# Shaping a minibinder for a DUF177 protein

The surface this binder covers belongs to a DUF177 domain-containing protein from a Tissierellia bacterium. It spans an acidic strand, helical stretches with exposed hydrophobic side chains, and the adjoining loops. The binder, 71 residues long, meets it with helices 2 and 3.

Target sequence: MKKLISALQFQNSVEFDENYLLDLGGEGEDKAHIWGRLSREGQEYVLDYEGDALLSSTCDRCLEACQCSIHVDYCEQLDEETMEMGLEEIARQEFILQRPLQILCSQDCKGLCIHCGANLNKGACNCEAPVDPRLEKLLTLIKD

Starting binder: SMREDRRYVEAVYEFFLKNADRMSKEELREIYNELMRYFRKALKLGEGEEERRYLNLLKIYILPVRAKIRQ

Folding the sequences together gives this model.
């Protein structure tokens, strides 16, 4: 952040293009790329950037390893706290903010069979729930 | 405590929902900054189910406020 602000002594905006390894709450650190600019607008600093990250995680339904793409579009005035955090931490927090609440391997993930744990995306399971003998007897009485 | 903070941020968001159409951009930014303060505080909490749910709650609150400011 300080390096970018120092460049603003000589120009109205400064561009950046940065790559980071960030802890985004997945399985380890993940690659993130941001590009944008820092500019001075009146007596304020405006940070304006886009970014992409690829989070390694597990599917919330079928538990298979999967990746989640996160895109950010950030445009905020800097305050004392954000200036002290620096560009990398600002980006990390924004990627965490934009991360989906539920991570799925696909939109139509079928998940796991509740009886045998088979991954239903790989085909139907053939498990059978045993019929409770008490229910069979009750149904015989009701059918009349 | 996290329970008290959760109650407070919920009240802040409820105030936003009631009053957003009557709030100036400066007032909306105060709400946004307050919620972001709690989000940053929550990022420093440990890795637990309760902590994760609280962080998710803050995300649900923050993004509509930011969207309103950008209108």
């Amino acid at each position: 952040m300080k390096k970018l602000i120092s460049a603003l002594q000589f120009q109205n905006s400064v561009e950046f293009d940065e790559n980071y390894l960030l802890d985004l709450g997945g399985e380890g650190e993940d690659k993130a790329h941001i590009w944008g600019r820092l500019s001075r607008e009146g007596q304020e600093y405006v940070l304006d950037y886009e970014g992409d990250a690829l989070l390694s995680s597990t599917c919330d339904r079928c538990l298979e390893a999967c990746q989640c793409s996160i895109h950010v579009d950030y445009c905020e005035q800097l305050d004392e706290e954000t200036m002290e955090m620096g560009l990398e931490e600002i980006a990390r927090q924004e990627f965490i903010l934009q991360r989906p609440l539920q991570i799925l391997c696909s939109q139509d993930c079928k998940g796991l069979c509740i009886h045998c744990g088979a991954n239903l995306n790989k085909g139907a399971c053939n498990c059978e729930a045993p019929v409770d003998p008490r229910l069979e007897k009750l149904l015989t009485l009701i059918k009349d | 405590s996290m329970r008290e903070d959760r109650r407070y941020v919920e009240a802040v968001y409820e105030f936003f929902l009631k009053n957003a159409d009557r709030m100036s951009k400066e007032e909306l930014r105060e709400i946004y900054n307050e919620l972001m303060r709690y989000f940053r505080k929550a990022l420093k909490l440990g890795e637990g189910e309760e902590e994760r749910r609280y962080l998710n709650l803050l995300k649900i609150y923050i993004l509509p406020v930011r969207a309103k400011i950008r209108q």

All structures and binding effects here are inferred by computation, not observed in experiments. Each design mutates the baseline, the best binder so far, and is compared with it. Residues belong to the binder unless assigned to the target.

## Design 1

Problem: What happens with R40→F, L55→F, I62→V and R70→P together?

Solution: The predicted effect is strongly negative, and no reliable pose emerges. In the baseline, R40 forms a salt bridge with target E81 and a hydrogen bond with target Q93, while R70 pairs with target E76. Phenylalanine and proline cannot replace these bonds, but the blame cannot be pinned on one mutation.

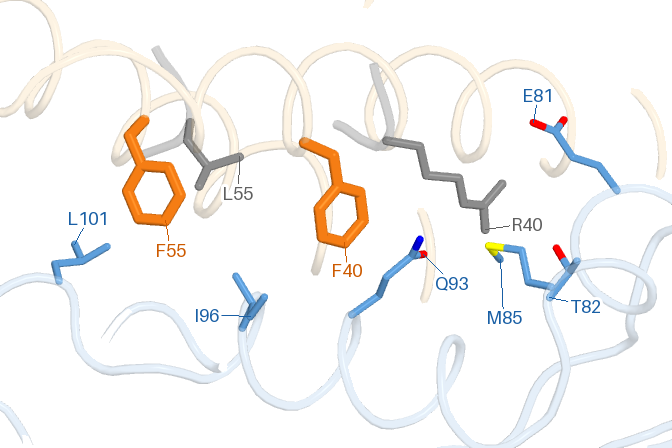
R40→F and L55→F near target E81, M85, Q93 and I96, with old side chains gray, new ones orange and target residues blue. Dashes in these pictures mark polar contacts in a single prediction; the description keeps to bonds found in a majority of the models.

## Design 2

Problem: How does L43→W, on helix 2, fare?

Solution: It comes out far behind in the prediction. L43 rests against target Q93 and I96, whereas the tryptophan variant has no trustworthy placement. The large ring probably does not fit the space leucine fills.

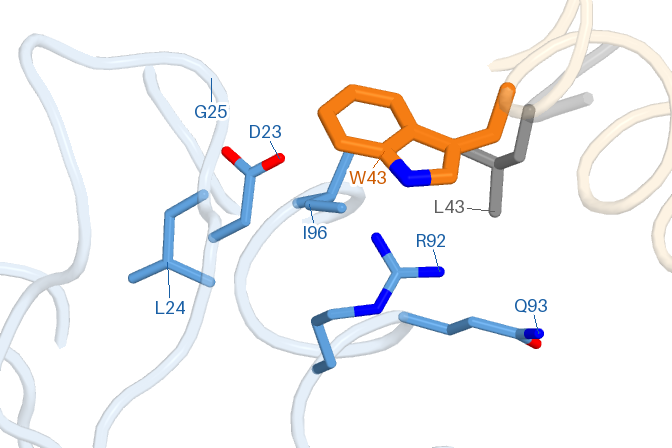
L43→W beside target R92, Q93 and I96.

## Design 3

Problem: What follows from R40→E, L43→I, N56→Q and L63→I?

Solution: The prediction is much worse, leaving the complex uncertain. Glutamate at 40 would face the like charge of target E81. The other mutations reshape side chains touching target I96, L101 and L97, so charge reversal is only one suspect.

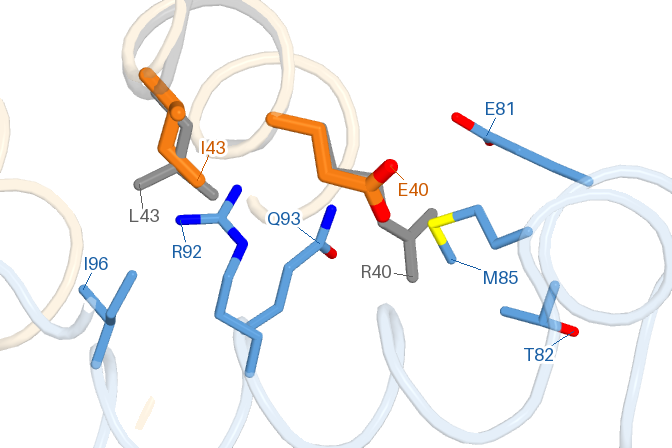
R40→E and L43→I, overlaid on the earlier pose, near target E81, Q93 and I96.

## Design 4

Problem: How do Y32→H, L43→V, L63→Y and R66→L compare with the baseline?

Solution: They fall far behind in the prediction, with no dependable pose. Leucine cannot keep R66's salt bridges to target E76 and E94. Tyrosine may also crowd target L97, where L63 sits, though these effects are not separated.

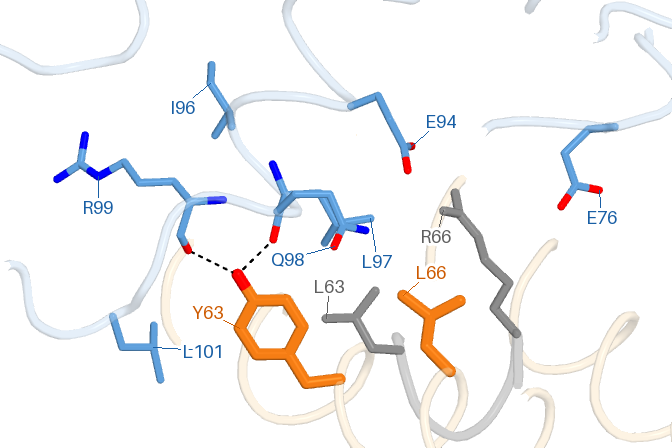
L63→Y and R66→L near target E76, E94 and L97.

## Design 5

Problem: What about Y32→W, L43→Y, L55→H and K59→I?

Solution: The predicted effect is sharply negative, and the binding arrangement is unresolved. Position 43 again receives a bulky ring, and isoleucine cannot make K59's hydrogen bonds to the backbone of target I96 and R99. Any of the mutations could contribute.

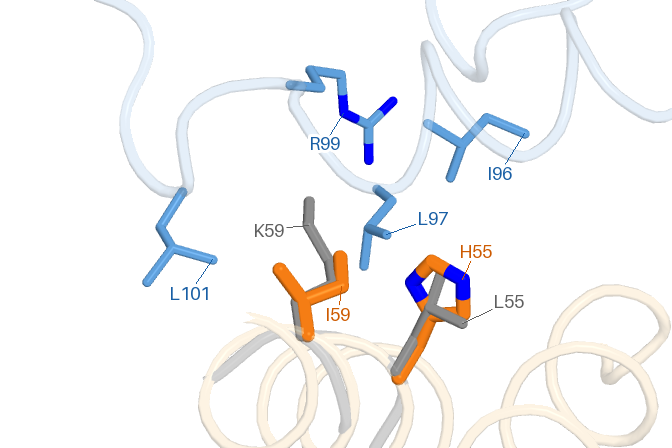
K59→I and L55→H, overlaid on the earlier pose, near target I96, L97, R99 and L101.

## Design 6

Problem: What comes of I60→L, I62→L, R66→H and R70→P, all on helix 3?

Solution: This design trails badly in the prediction and lacks a credible pose. It reshapes the side chains against target L101 and L97 and removes arginines paired with target E76. Proline may also distort the end of the helix.

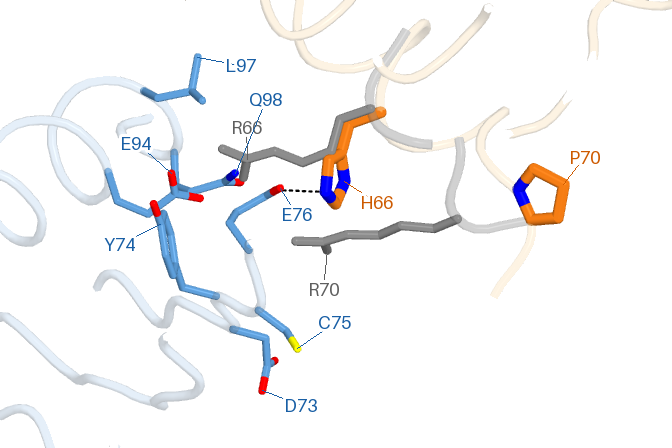
R66→H and R70→P near target E76, E94 and L97.

## Design 7

Problem: What does N33→R do on helix 2?

Solution: The predicted effect is neutral, so the baseline stands. N33 has no stable target contact, and arginine only grazes target Q77. Elsewhere, K59 gains packing against target I96 while R29 loses its salt bridge to target E76, perhaps an even trade.

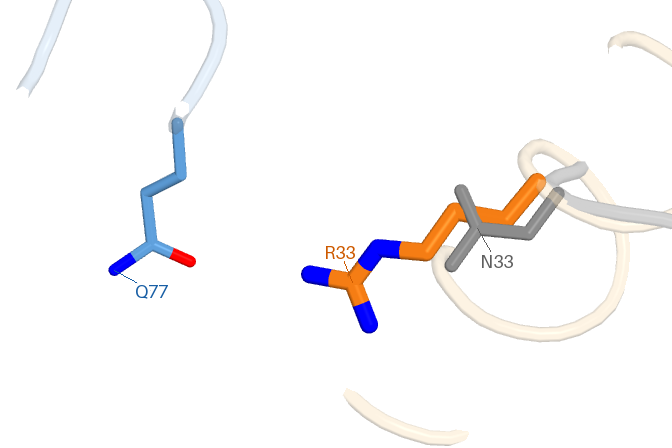
N33→R beside target Q77.

## Design 8

Problem: Does D5→E, on helix 1, make a difference?

Solution: It comes out level in the prediction and is not kept. Neither acid holds a target contact. R66 and R70 lose their salt bridges to target E76, suggesting that those particular pairings are not essential.

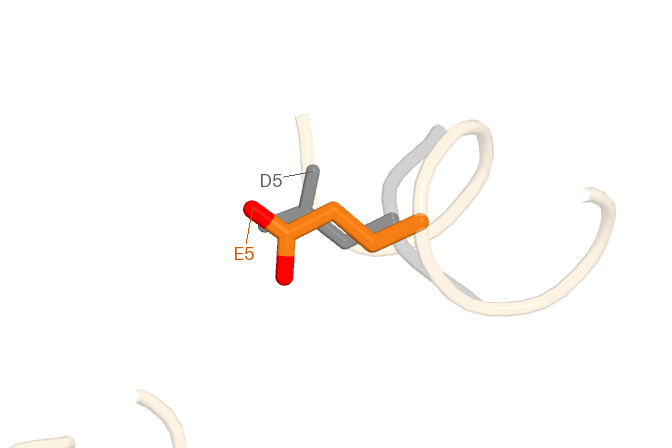
D5→E, with no target residue close enough to draw.

## Design 9

Problem: How does L57→M, on helix 3, perform?

Solution: It comes out ahead in the prediction and becomes the baseline. Neither leucine nor methionine touches the target consistently, so contacts do not explain the gain. Flexible methionine might suit the binder's own packing.

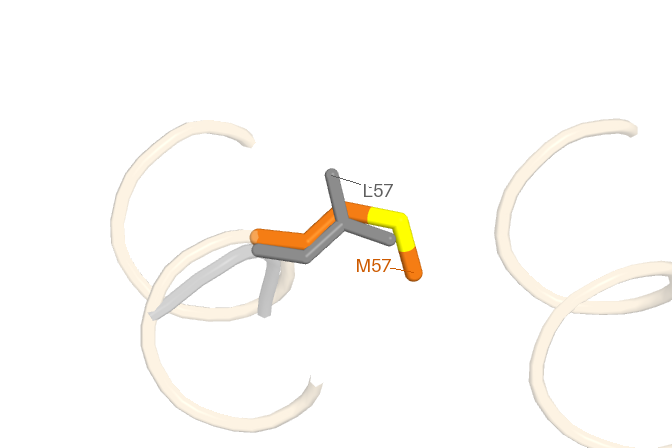
L57→M, with no target residue close enough to draw.

## Design 10

Problem: What is the effect of R37→H on helix 2?

Solution: The prediction hardly moves, and R37 stays. Arginine only brushes target E81, and the shorter histidine makes no lasting contact, so there seems little to lose here.

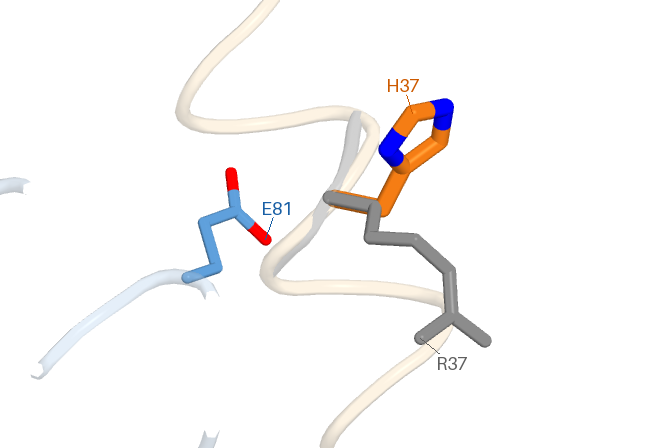
R37→H near target E81.

## Design 11

Problem: Where does R52→Q, on helix 3, leave the binder?

Solution: It roughly ties in the prediction and is set aside. Arginine has no persistent target contact, and glutamine merely skims target R99, apparently too lightly to matter.

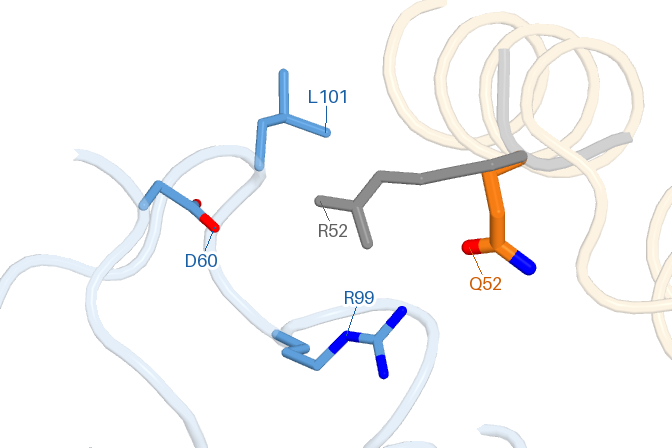
R52→Q near target D60, R99 and L101.

## Design 12

Problem: What happens with L55→Q on helix 3?

Solution: The predicted effect is strongly negative. Leucine's faint contact with target I96 disappears. K59 shifts its packing from target L101 to I96, and R29 loses its bridge to target E76. Leucine may help position its neighbors, which would also fit the poor designs carrying phenylalanine or histidine here.

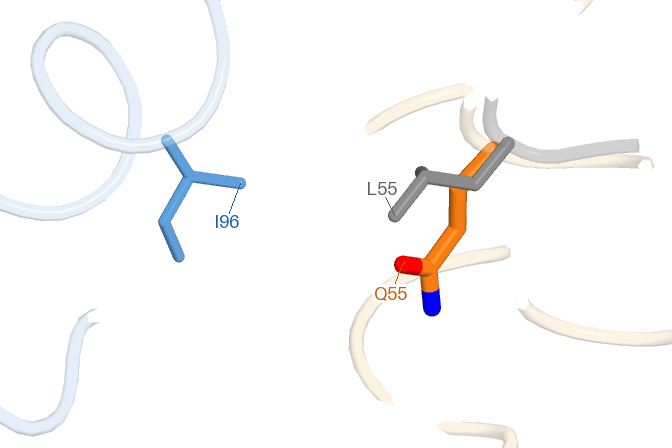
L55→Q beside target I96.

## Design 13

Problem: How does P64→A, within helix 3, turn out?

Solution: The predicted effect is positive, and the mutation joins the baseline. Neither residue contacts the target steadily, but R29 now leans on target Q77 and R37 forms a salt bridge with target E81. Alanine restores a backbone hydrogen-bond donor, plausibly regularizing the helix and adjusting the fit.

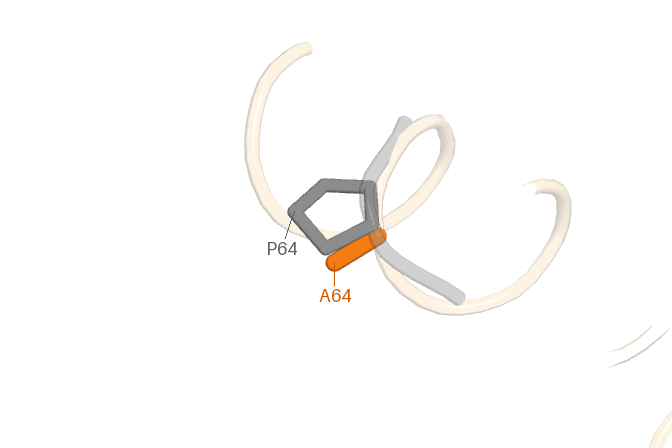
P64→A, with no target residue close enough to draw.

## Design 14

Problem: What results from R29→Y, M36→Q, N56→V and R66→S?

Solution: The design lands far behind in the prediction, without a convincing pose. Serine cannot maintain R66's bridges to target E76 and E94. The residues touching target Q77, Q93 and L101 change too, so the cause remains open.

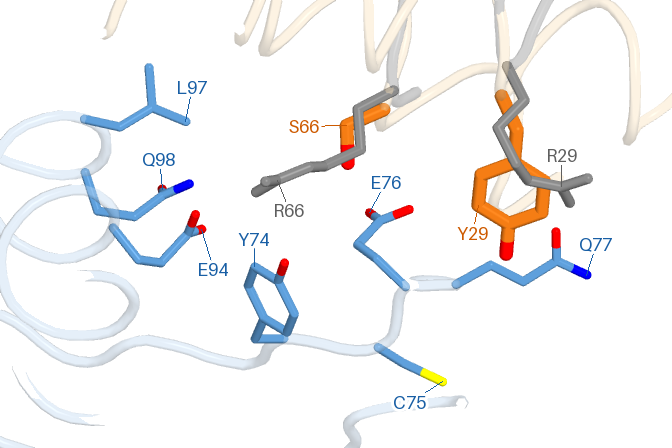
R66→S and R29→Y near target E76, Q77 and E94.

## Design 15

Problem: Does E30→A, on helix 2, change anything?

Solution: The predicted effect is negligible, and the baseline is retained. Neither glutamate nor alanine engages the target steadily.

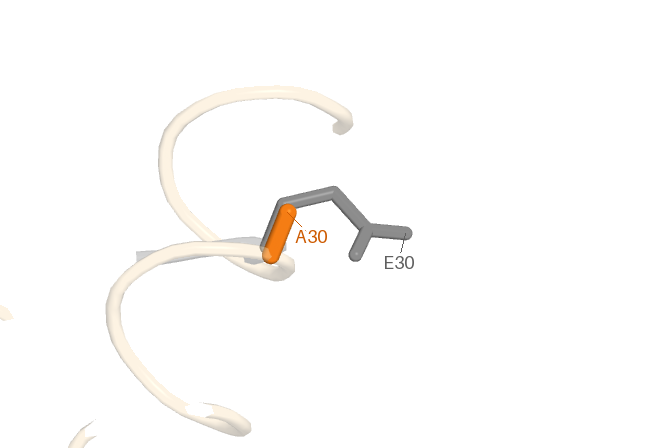
E30→A, with no target residue close enough to draw.

## Design 16

Problem: What do K18→R, E30→A, N33→R and K59→M do together?

Solution: They come out ahead in the prediction, and all are kept. Where N33 grazes target D79, R33 lies against it and hydrogen-bonds to the backbone of target Q77. M59 keeps lysine's packing on target L97 but gives up the backbone hydrogen bonds and the contact with target L101. Positions 18 and 30 remain without steady contacts.

Arginine suits the acidic surroundings and methionine the hydrophobic ones, but neither can be credited separately. N33→R and E30→A are each neutral alone, the former on an earlier baseline.

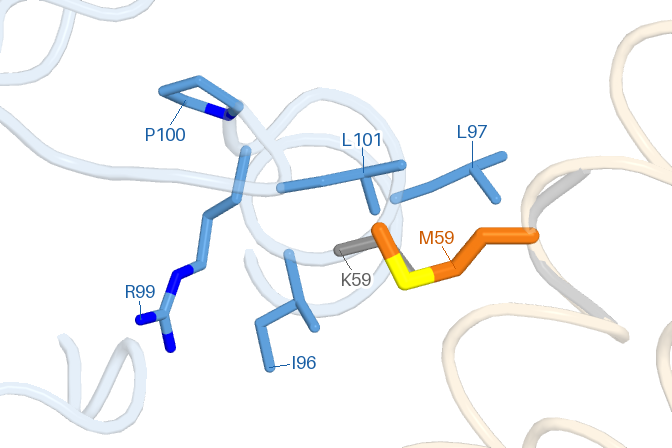
K59→M near target I96, L97, R99 and L101.

## What this target wants

The best binder is design 16, carrying K18→R, E30→A, N33→R, L57→M, K59→M and P64→A. It comes out far ahead of the start in the prediction, with a confidently modelled interface.

Final binder: SMREDRRYVEAVYEFFLRNADRMSKEELRAIYRELMRYFRKALKLGEGEEERRYLNMLMIYILAVRAKIRQ

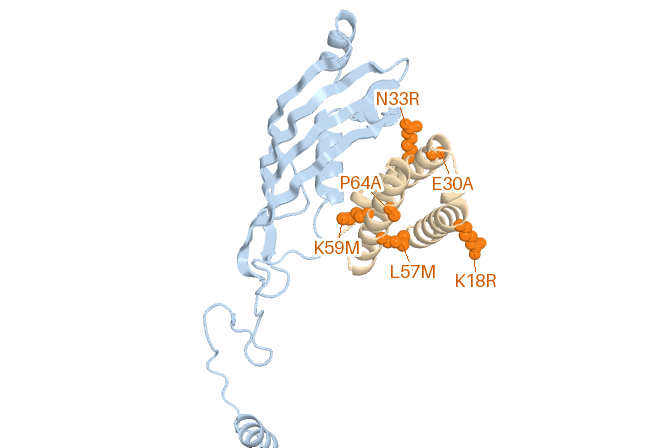
The final complex, with the target pale blue, the binder pale orange and side chains that differ from the start as orange spheres.

The predictions favor hydrophobic side chains over the target's exposed nonpolar patch. F39 and L43 cover target I96, while F39, M59, I62 and L63 surround target L97. N56 and I60 meet target L101.

Around this patch, the favored design answers acids with arginines. R37 and R40 pair with target E81, and R40 also hydrogen-bonds to target T82 and Q93. R66 bridges to target E76 and E94, R70 and Y32 also meet target E76, and R33 reaches target Q77 and D79. Away from direct contact, the predictions prefer methionine at 57 and alanine over proline at 64.

The clearest substitutions to avoid are tryptophan at 43 and glutamine at 55, each heavily penalized alone in the prediction. Every design replacing R40 or R66 is also predicted to fare badly, though always alongside other mutations, so keeping them is the cautious choice.